Biochemist: An arginine on RNA polymerase subunit sigma from Corynebacterium meets two glutamates and two tyrosines of our starting minibinder, a pair of helices.

The target is: MPHRSDIQLASDYVNGDVRAFRVIVKRHHQRMFYTARSYARDEFDAQDIVQESLFRASRSMHTYRGDAKMSTWLHRTVTNVAYDFYRRTETRNGSVVSYDDGDTITQDNHRFLSHDPTTTVESFLALRQAVANLPSTHRKALLLIDVYGMSVESAATTLGVRPGTVKSRRFRARQLVAAAVAEA

The starting binder is: MTEAEYLRQMARMIREWEETVRRNFSDPEFDLSRPEGRLNFLFDAYILFEPRYERFLARLRAQ

Folding the sequences together gives this model.
Amino acid sequence: MPHRSDIQLASDYVNGDVRAFRVIVKRHHQRMFYTARSYARDEFDAQDIVQESLFRASRSMHTYRGDAKMSTWLHRTVTNVAYDFYRRTETRNGSVVSYDDGDTITQDNHRFLSHDPTTTVESFLALRQAVANLPSTHRKALLLIDVYGMSVESAATTLGVRPGTVKSRRFRARQLVAAAVAEA
Amino acid sequence: MTEAEYLRQMARMIREWEETVRRNFSDPEFDLSRPEGRLNFLFDAYILFEPRYERFLARLRAQ
């Protein structure tokens, strides 16, 4: 089946293929919701933040130039909307909106019995430590591409090196991180 | 809240995200049966949860 890249879909949308935006939405909505939920007081607010984020993205798609992955570009949009959503009110009641709203945790999380229930968080922690242990040059290349979603070309410009240098640093960094995560 | 309690909550959220990726993504970049796909998934988890975890640890140290 034909699979259009996010940059291809964005270009198609800007050029009049209005259905391309629907494909972007379908592809990215769940990641956007998790981002919004991490900032939101409740799920209603998270839904509102996502809807506003999608509206802003639809009107500003012409500004998406592929310097970063679409997921990163949308993450920034969601973060900005979340800040605007809670400005001033959040300052007064920030402690009440704490992350530990435990009623989102269901008893059903125990139904994941066939696997070690802590394996994924252990992998997350191992990745976090492995990134911190990387040589600085390699960590920078990795973070710009794999965390901040920049293209190799944009990361090369940012770091003041050739694209090939970014590719090799990122490749080595990913090998080191993968090895560290595998041993955890 | 203790770090252990926080990590338990975060583990549930990461696992829910993992299941969402497994069910809904046919993107080869996130093929969880392959090491590279799993690594890409873990970077997604890092994006989603690292800032919150760091803020939690900072609060814990301040107490």

Structural biologist: That arginine is target R128. Every structure and outcome here is predicted by computer, with nothing measured at the bench. Each mutant is compared with the template, the best design so far. Substitutions are always in the binder, and the partners they touch belong to the target.

Biochemist: What does M10W+A11I+E50Q do?

Structural biologist: M10 rests on F124, A11 on V121, and E50 forms a salt bridge with R128. Computed binding goes down sharply. The binder shifts, W10 only grazes F124, and I11 stays on V121. Q50 hydrogen-bonds to R128, but the missing charge may matter.

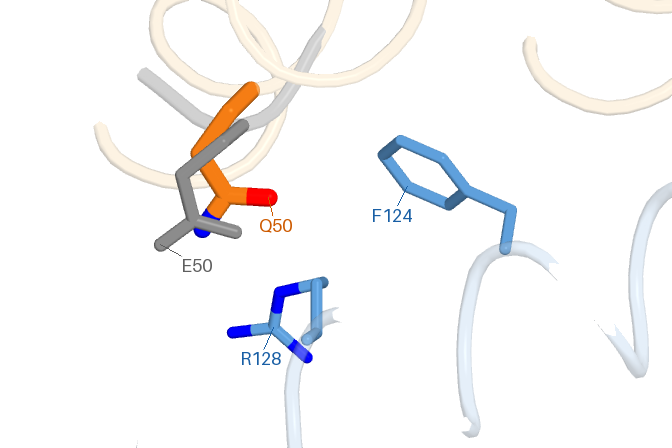
E50Q beside target F124 and R128, with the old side chain gray, the new orange and target residues blue. Only one of the repeated predictions is pictured each time, with dashes for its possible hydrogen bonds; the text counts only contacts that most of the models share.

Biochemist: And F43W+F49I, on helix 2?

Structural biologist: F43 nestles against L127, L142 and D146, and F49 against F124. The predicted effect is strongly negative. No reliable pose emerges; perhaps these surfaces need phenylalanine's particular shape.

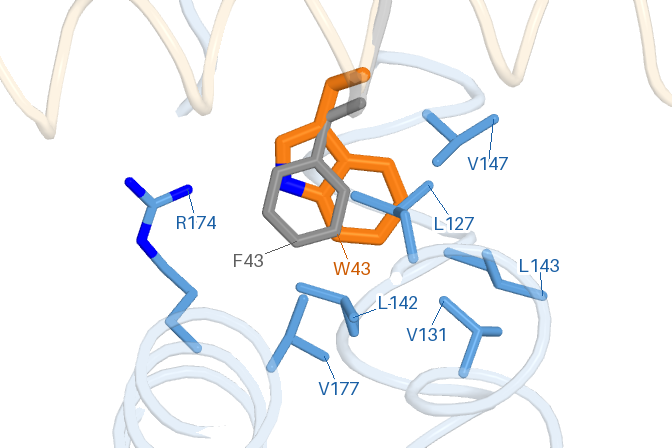
F43W among target L127, L142 and V147.

Biochemist: What about T20I+F43A+L57N?

Structural biologist: T20 contacts Q30, F43 covers the L127 patch, and L57 brushes R128. Computed binding goes far down, with placement uncertain. Alanine plausibly leaves that patch bare, though it isn't tested alone.

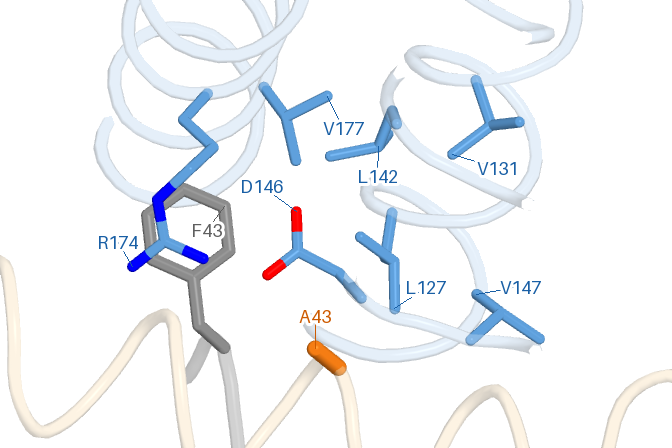
F43A among target L127, L142 and D146.

Biochemist: Y6V+N24L, on helix 1?

Structural biologist: Y6 has no lasting partner, and N24 skims Q30. The predicted effect is large and negative. Neither replacement holds a contact, and binder F41 leaves target T120, which hardly explains so large a loss.

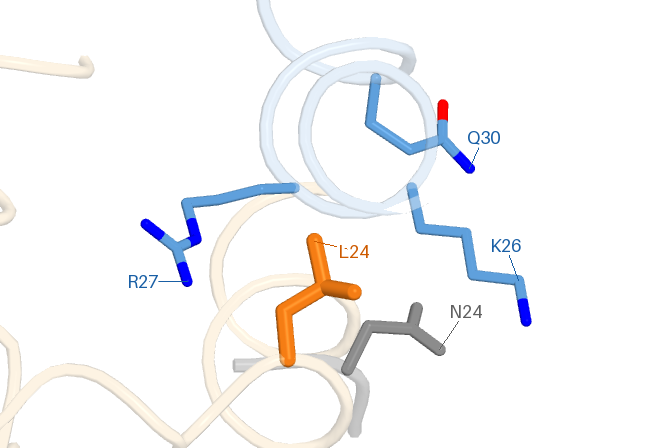
N24L near target K26, R27 and Q30.

Biochemist: How does A11M+F49H fare?

Structural biologist: A11 lies against V121, and F49 against F124. Computed binding goes down steeply, without a dependable pose. Methionine may crowd a tight spot, or histidine may be too polar for F124.

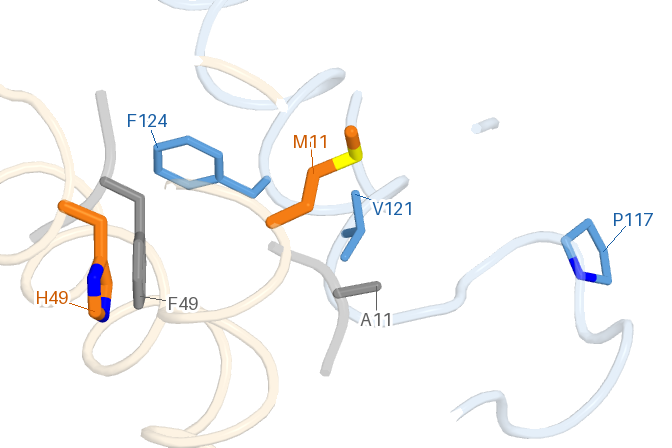
A11M+F49H with target P117, V121 and F124.

Biochemist: And L7S+E16F+E18L?

Structural biologist: L7 touches L125, E16 grazes Y34, and E18 hydrogen-bonds to T120. This mutant's predicted effect is very negative. F16 finds R37 and L18 finds T119, but S7 merely brushes V121. Losing leucine's nonpolar contact could contribute.

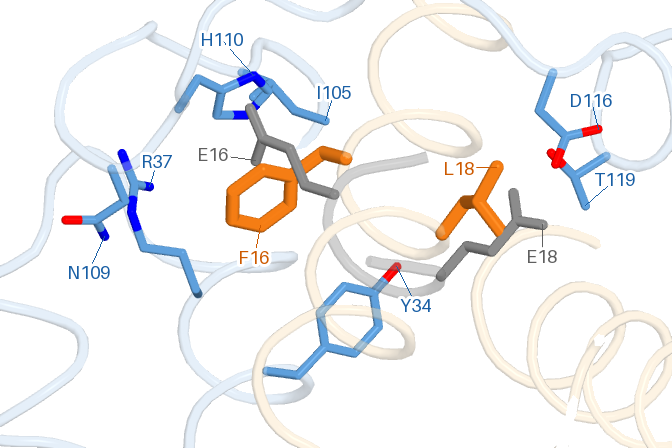
E16F+E18L with target Y34, R37 and T119.

Biochemist: What happens with W17L+L39E?

Structural biologist: W17 leans on R31 and Y34, and L39 on R174. Computed binding goes down heavily. The arrangement is unresolved, but I suspect the loss of tryptophan's broad face or leucine's greasy surface.

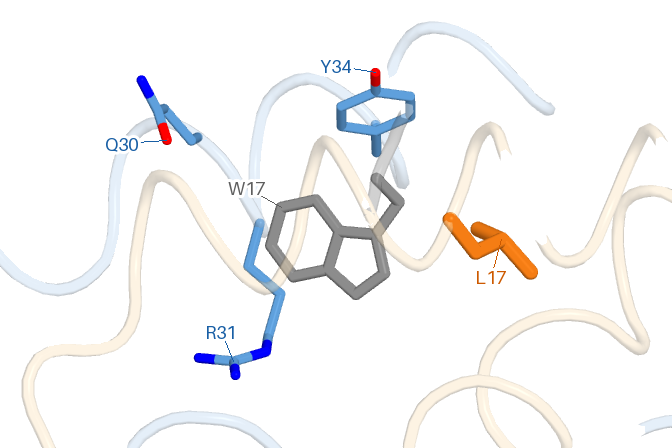
W17L laid onto the earlier design's pose, with target Q30, R31 and Y34.

Biochemist: L39Y+D44W+Y53K?

Structural biologist: L39 meets R174, D44 pairs its charge with R31, and Y53 lies across L125 and R128. The predicted effect is strongly negative, and no pose is trustworthy. The new rings may crowd the interface, and lysine may repel target R128.

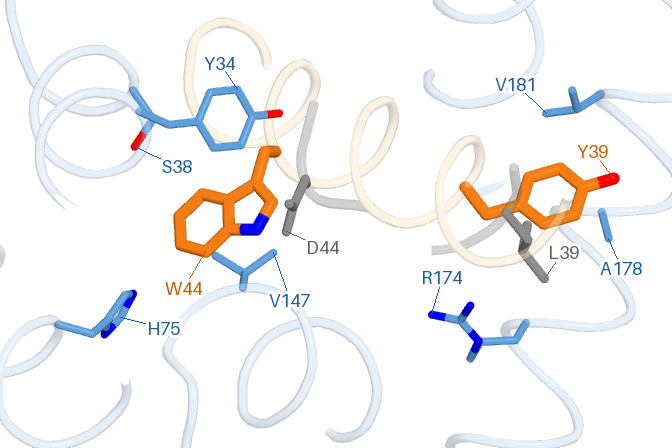
L39Y+D44W with target Y34, H75 and R174.

Biochemist: How about E16I+T20H?

Structural biologist: E16 skims Y34, and T20 contacts Q30. Computed binding is about level, so the template stays. In a shifted pose, I16 touches F55 and R59, while H20 touches R59 and hydrogen-bonds to the S58 backbone. Losses, including binder E29's salt bridge to target K69, may offset those gains.

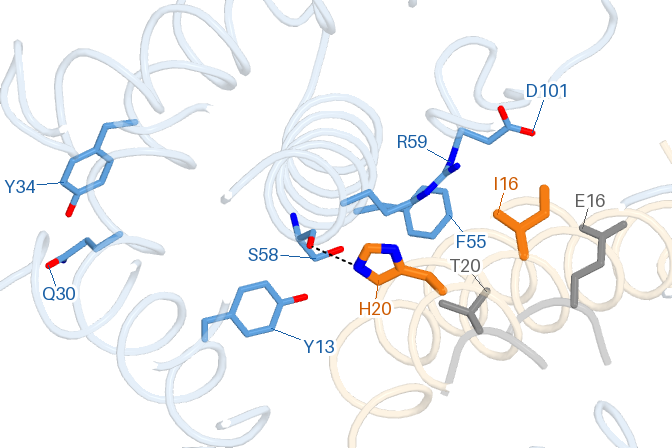
E16I+T20H with target F55, S58 and R59.

Biochemist: And Q9R+L39W+E50Q?

Structural biologist: Q9 sits on I105 and L39 on R174, while E50 pairs with R128. Computed binding goes down a long way, although R9 gains a salt bridge to D103 and W39 spreads over R174, V177 and A178. Q50 again trades a salt bridge for a hydrogen bond, making it a suspect.

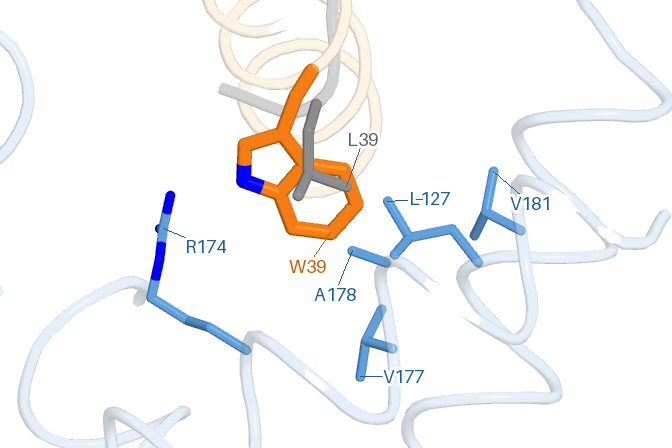
L39W against target R174, V177 and A178.

Biochemist: What of R15V+E18K?

Structural biologist: R15 brushes T119 and T120, and E18 hydrogen-bonds to T120. The predicted effect is roughly neutral, leaving the template unchanged. V15 settles against H115, P117 and T120, while K18 has no stable partner. That hydrogen bond seems dispensable, or valine compensates.

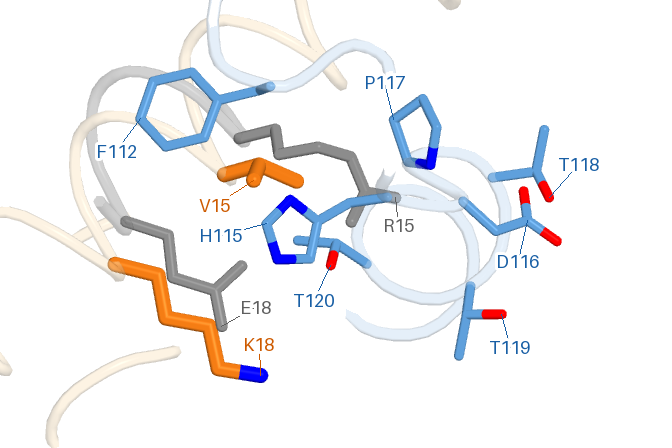
R15V+E18K with target H115, P117 and T120.

Biochemist: And N24Y+I47F?

Structural biologist: N24 grazes Q30, and I47 touches H75 and V147. Computed binding goes up, and this mutant becomes the template. The pose shifts, with F47 on V147 and Y148 and Y24 lacking a steady partner. Binder F43 adds target V177, and binder Y46 adds target V131 and L143. The larger ring at 47 may seat helix 2 better, though neither substitution is isolated.

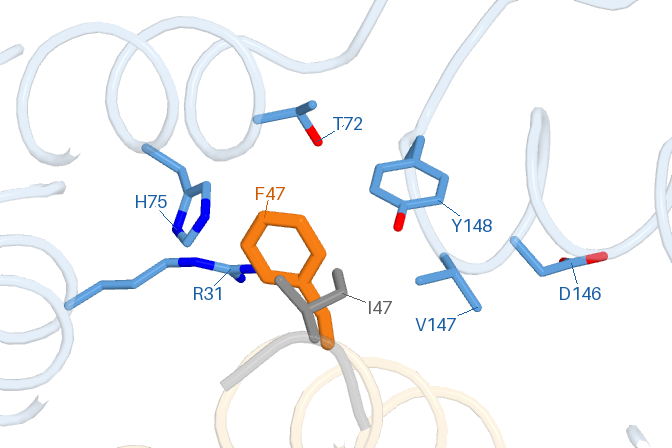
I47F with target H75, V147 and Y148.

Biochemist: What does A11L+R15W+N40E do to that template?

Structural biologist: A11 touches P117 and V121, R15 touches P117, and N40 hydrogen-bonds to R174. The predicted effect is severely negative, with no convincing pose. Every mutant enlarging A11 has lost, suggesting limited room there.

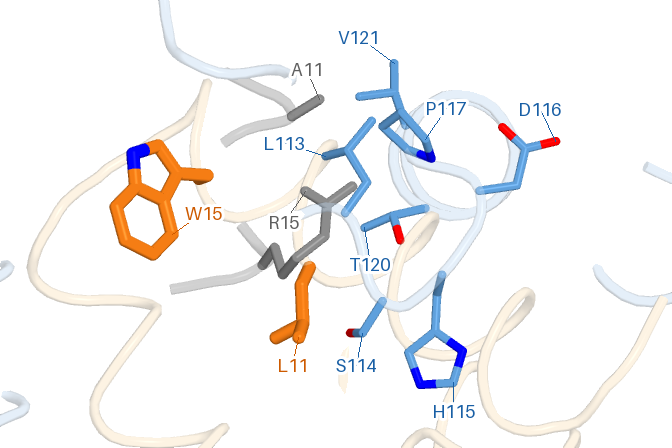
A11L+R15W laid onto the earlier design's pose, with target P117, T120 and V121.

Biochemist: R15M+F49A+E50W?

Structural biologist: R15 contacts P117, F49 contacts F124, and E50 pairs with R128. Computed binding goes down markedly. Placement is unclear, but removing both an aromatic contact and a salt bridge probably undermines helix 2's grip.

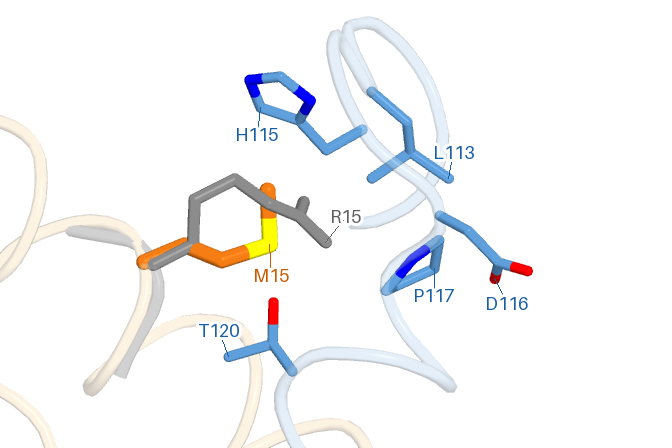
R15M laid onto the earlier design's pose, with target H115, P117 and T120.

Biochemist: How does L39D+R59H fare?

Structural biologist: L39 now rests on A178, while binder R59 has no regular partner. A large negative effect is predicted, and the pose is unsettled. Charged and aromatic replacements for L39 all appear in losing mutants, so a medium-sized nonpolar side chain may fit best.

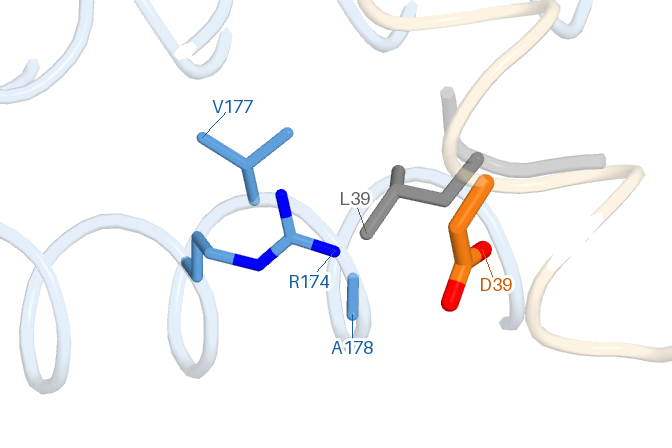
L39D laid onto the earlier design's pose, with target R174, V177 and A178.

Biochemist: What about L7F+F43I+D44N?

Structural biologist: L7 touches L125; F43 spans L127, L142, D146, V147 and V177; D44 now has no consistent contact. Computed binding goes down greatly. The binder shifts, F7 keeps L125, and N44 touches V147 and hydrogen-bonds to the D146 backbone. I43 retains only L142, so it probably underfills the patch.

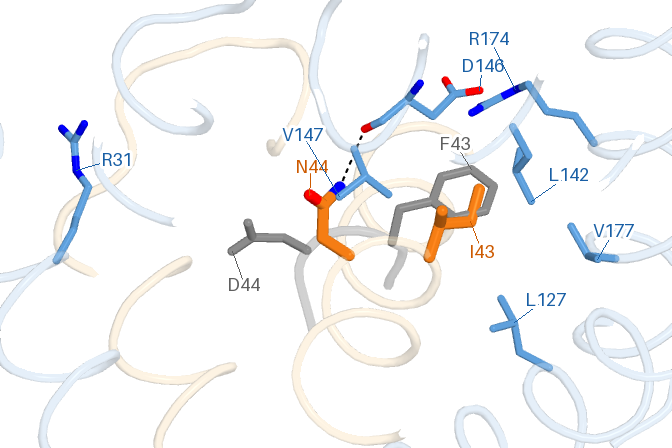
F43I+D44N with target L127, L142, D146 and V147.

Biochemist: And R12E+M13Q+D27G?

Structural biologist: R12 skims T106 and N109, while M13 and the loop's D27 have no firm partners. The predicted effect is strongly positive, giving a new template. Q13 hydrogen-bonds to E52 and lies on F55, E12 holds no contact, and G27 brushes N15 and G16. Binder S26 gains hydrogen bonds to target V14 and N15, and binder E18 regains T120, though binder N40 loses R174. Glycine may let the loop settle while glutamine supplies a polar partner, but their contributions can't be separated.

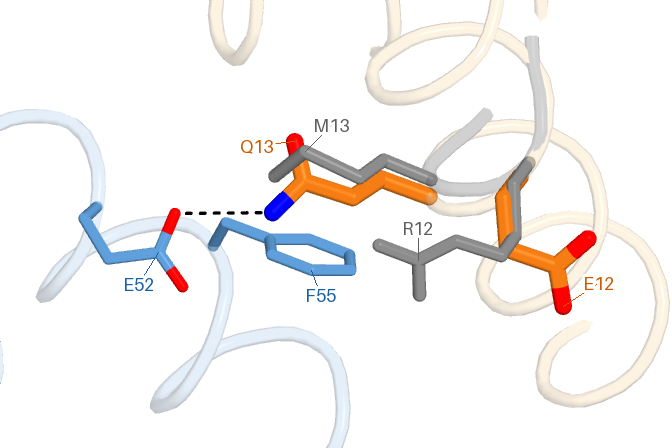
R12E+M13Q with target E52 and F55, the old binder laid onto the new pose.

Biochemist: Which design is best overall?

Structural biologist: That one, carrying R12E+M13Q+N24Y+D27G+I47F, with computed binding far above the start.

Its sequence is: MTEAEYLRQMAEQIREWEETVRRYFSGPEFDLSRPEGRLNFLFDAYFLFEPRYERFLARLRAQ

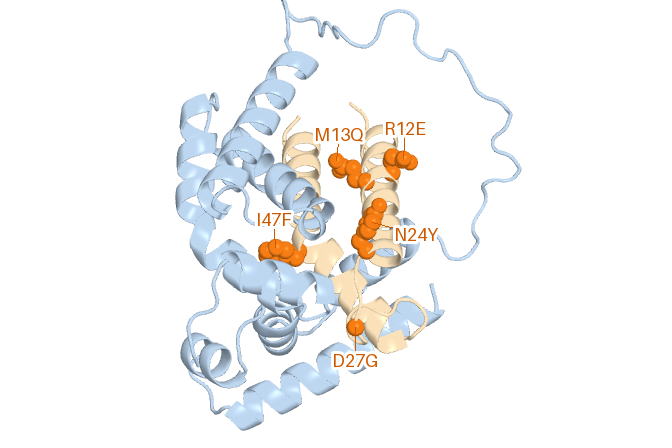
The final complex, with the target pale blue, the binder pale orange and side chains differing from the start as orange spheres.

Biochemist: So what does this target want from a binder?

Structural biologist: The predictions favor an aromatic face on helix 2: F43 on target L127 and L142, Y46 on target V131 and L143, F47 on target V147 and Y148, and F49 on target F55 and F124. Helix 1 adds nonpolar L7 and M10 against target L125 and F124, small A11 against target V121, and broad W17, now against target Y13 and F55.

Around these, they favor acidic E50 and E54 facing target R128, D44 now paired with target R22, polar Q13 at target E52, and a loop that hydrogen-bonds through S26. They argue against enlarging binder A11, replacing F43 or F49, neutralizing E50, or putting a charge or ring at 39, though each warning rests on mutants with several substitutions.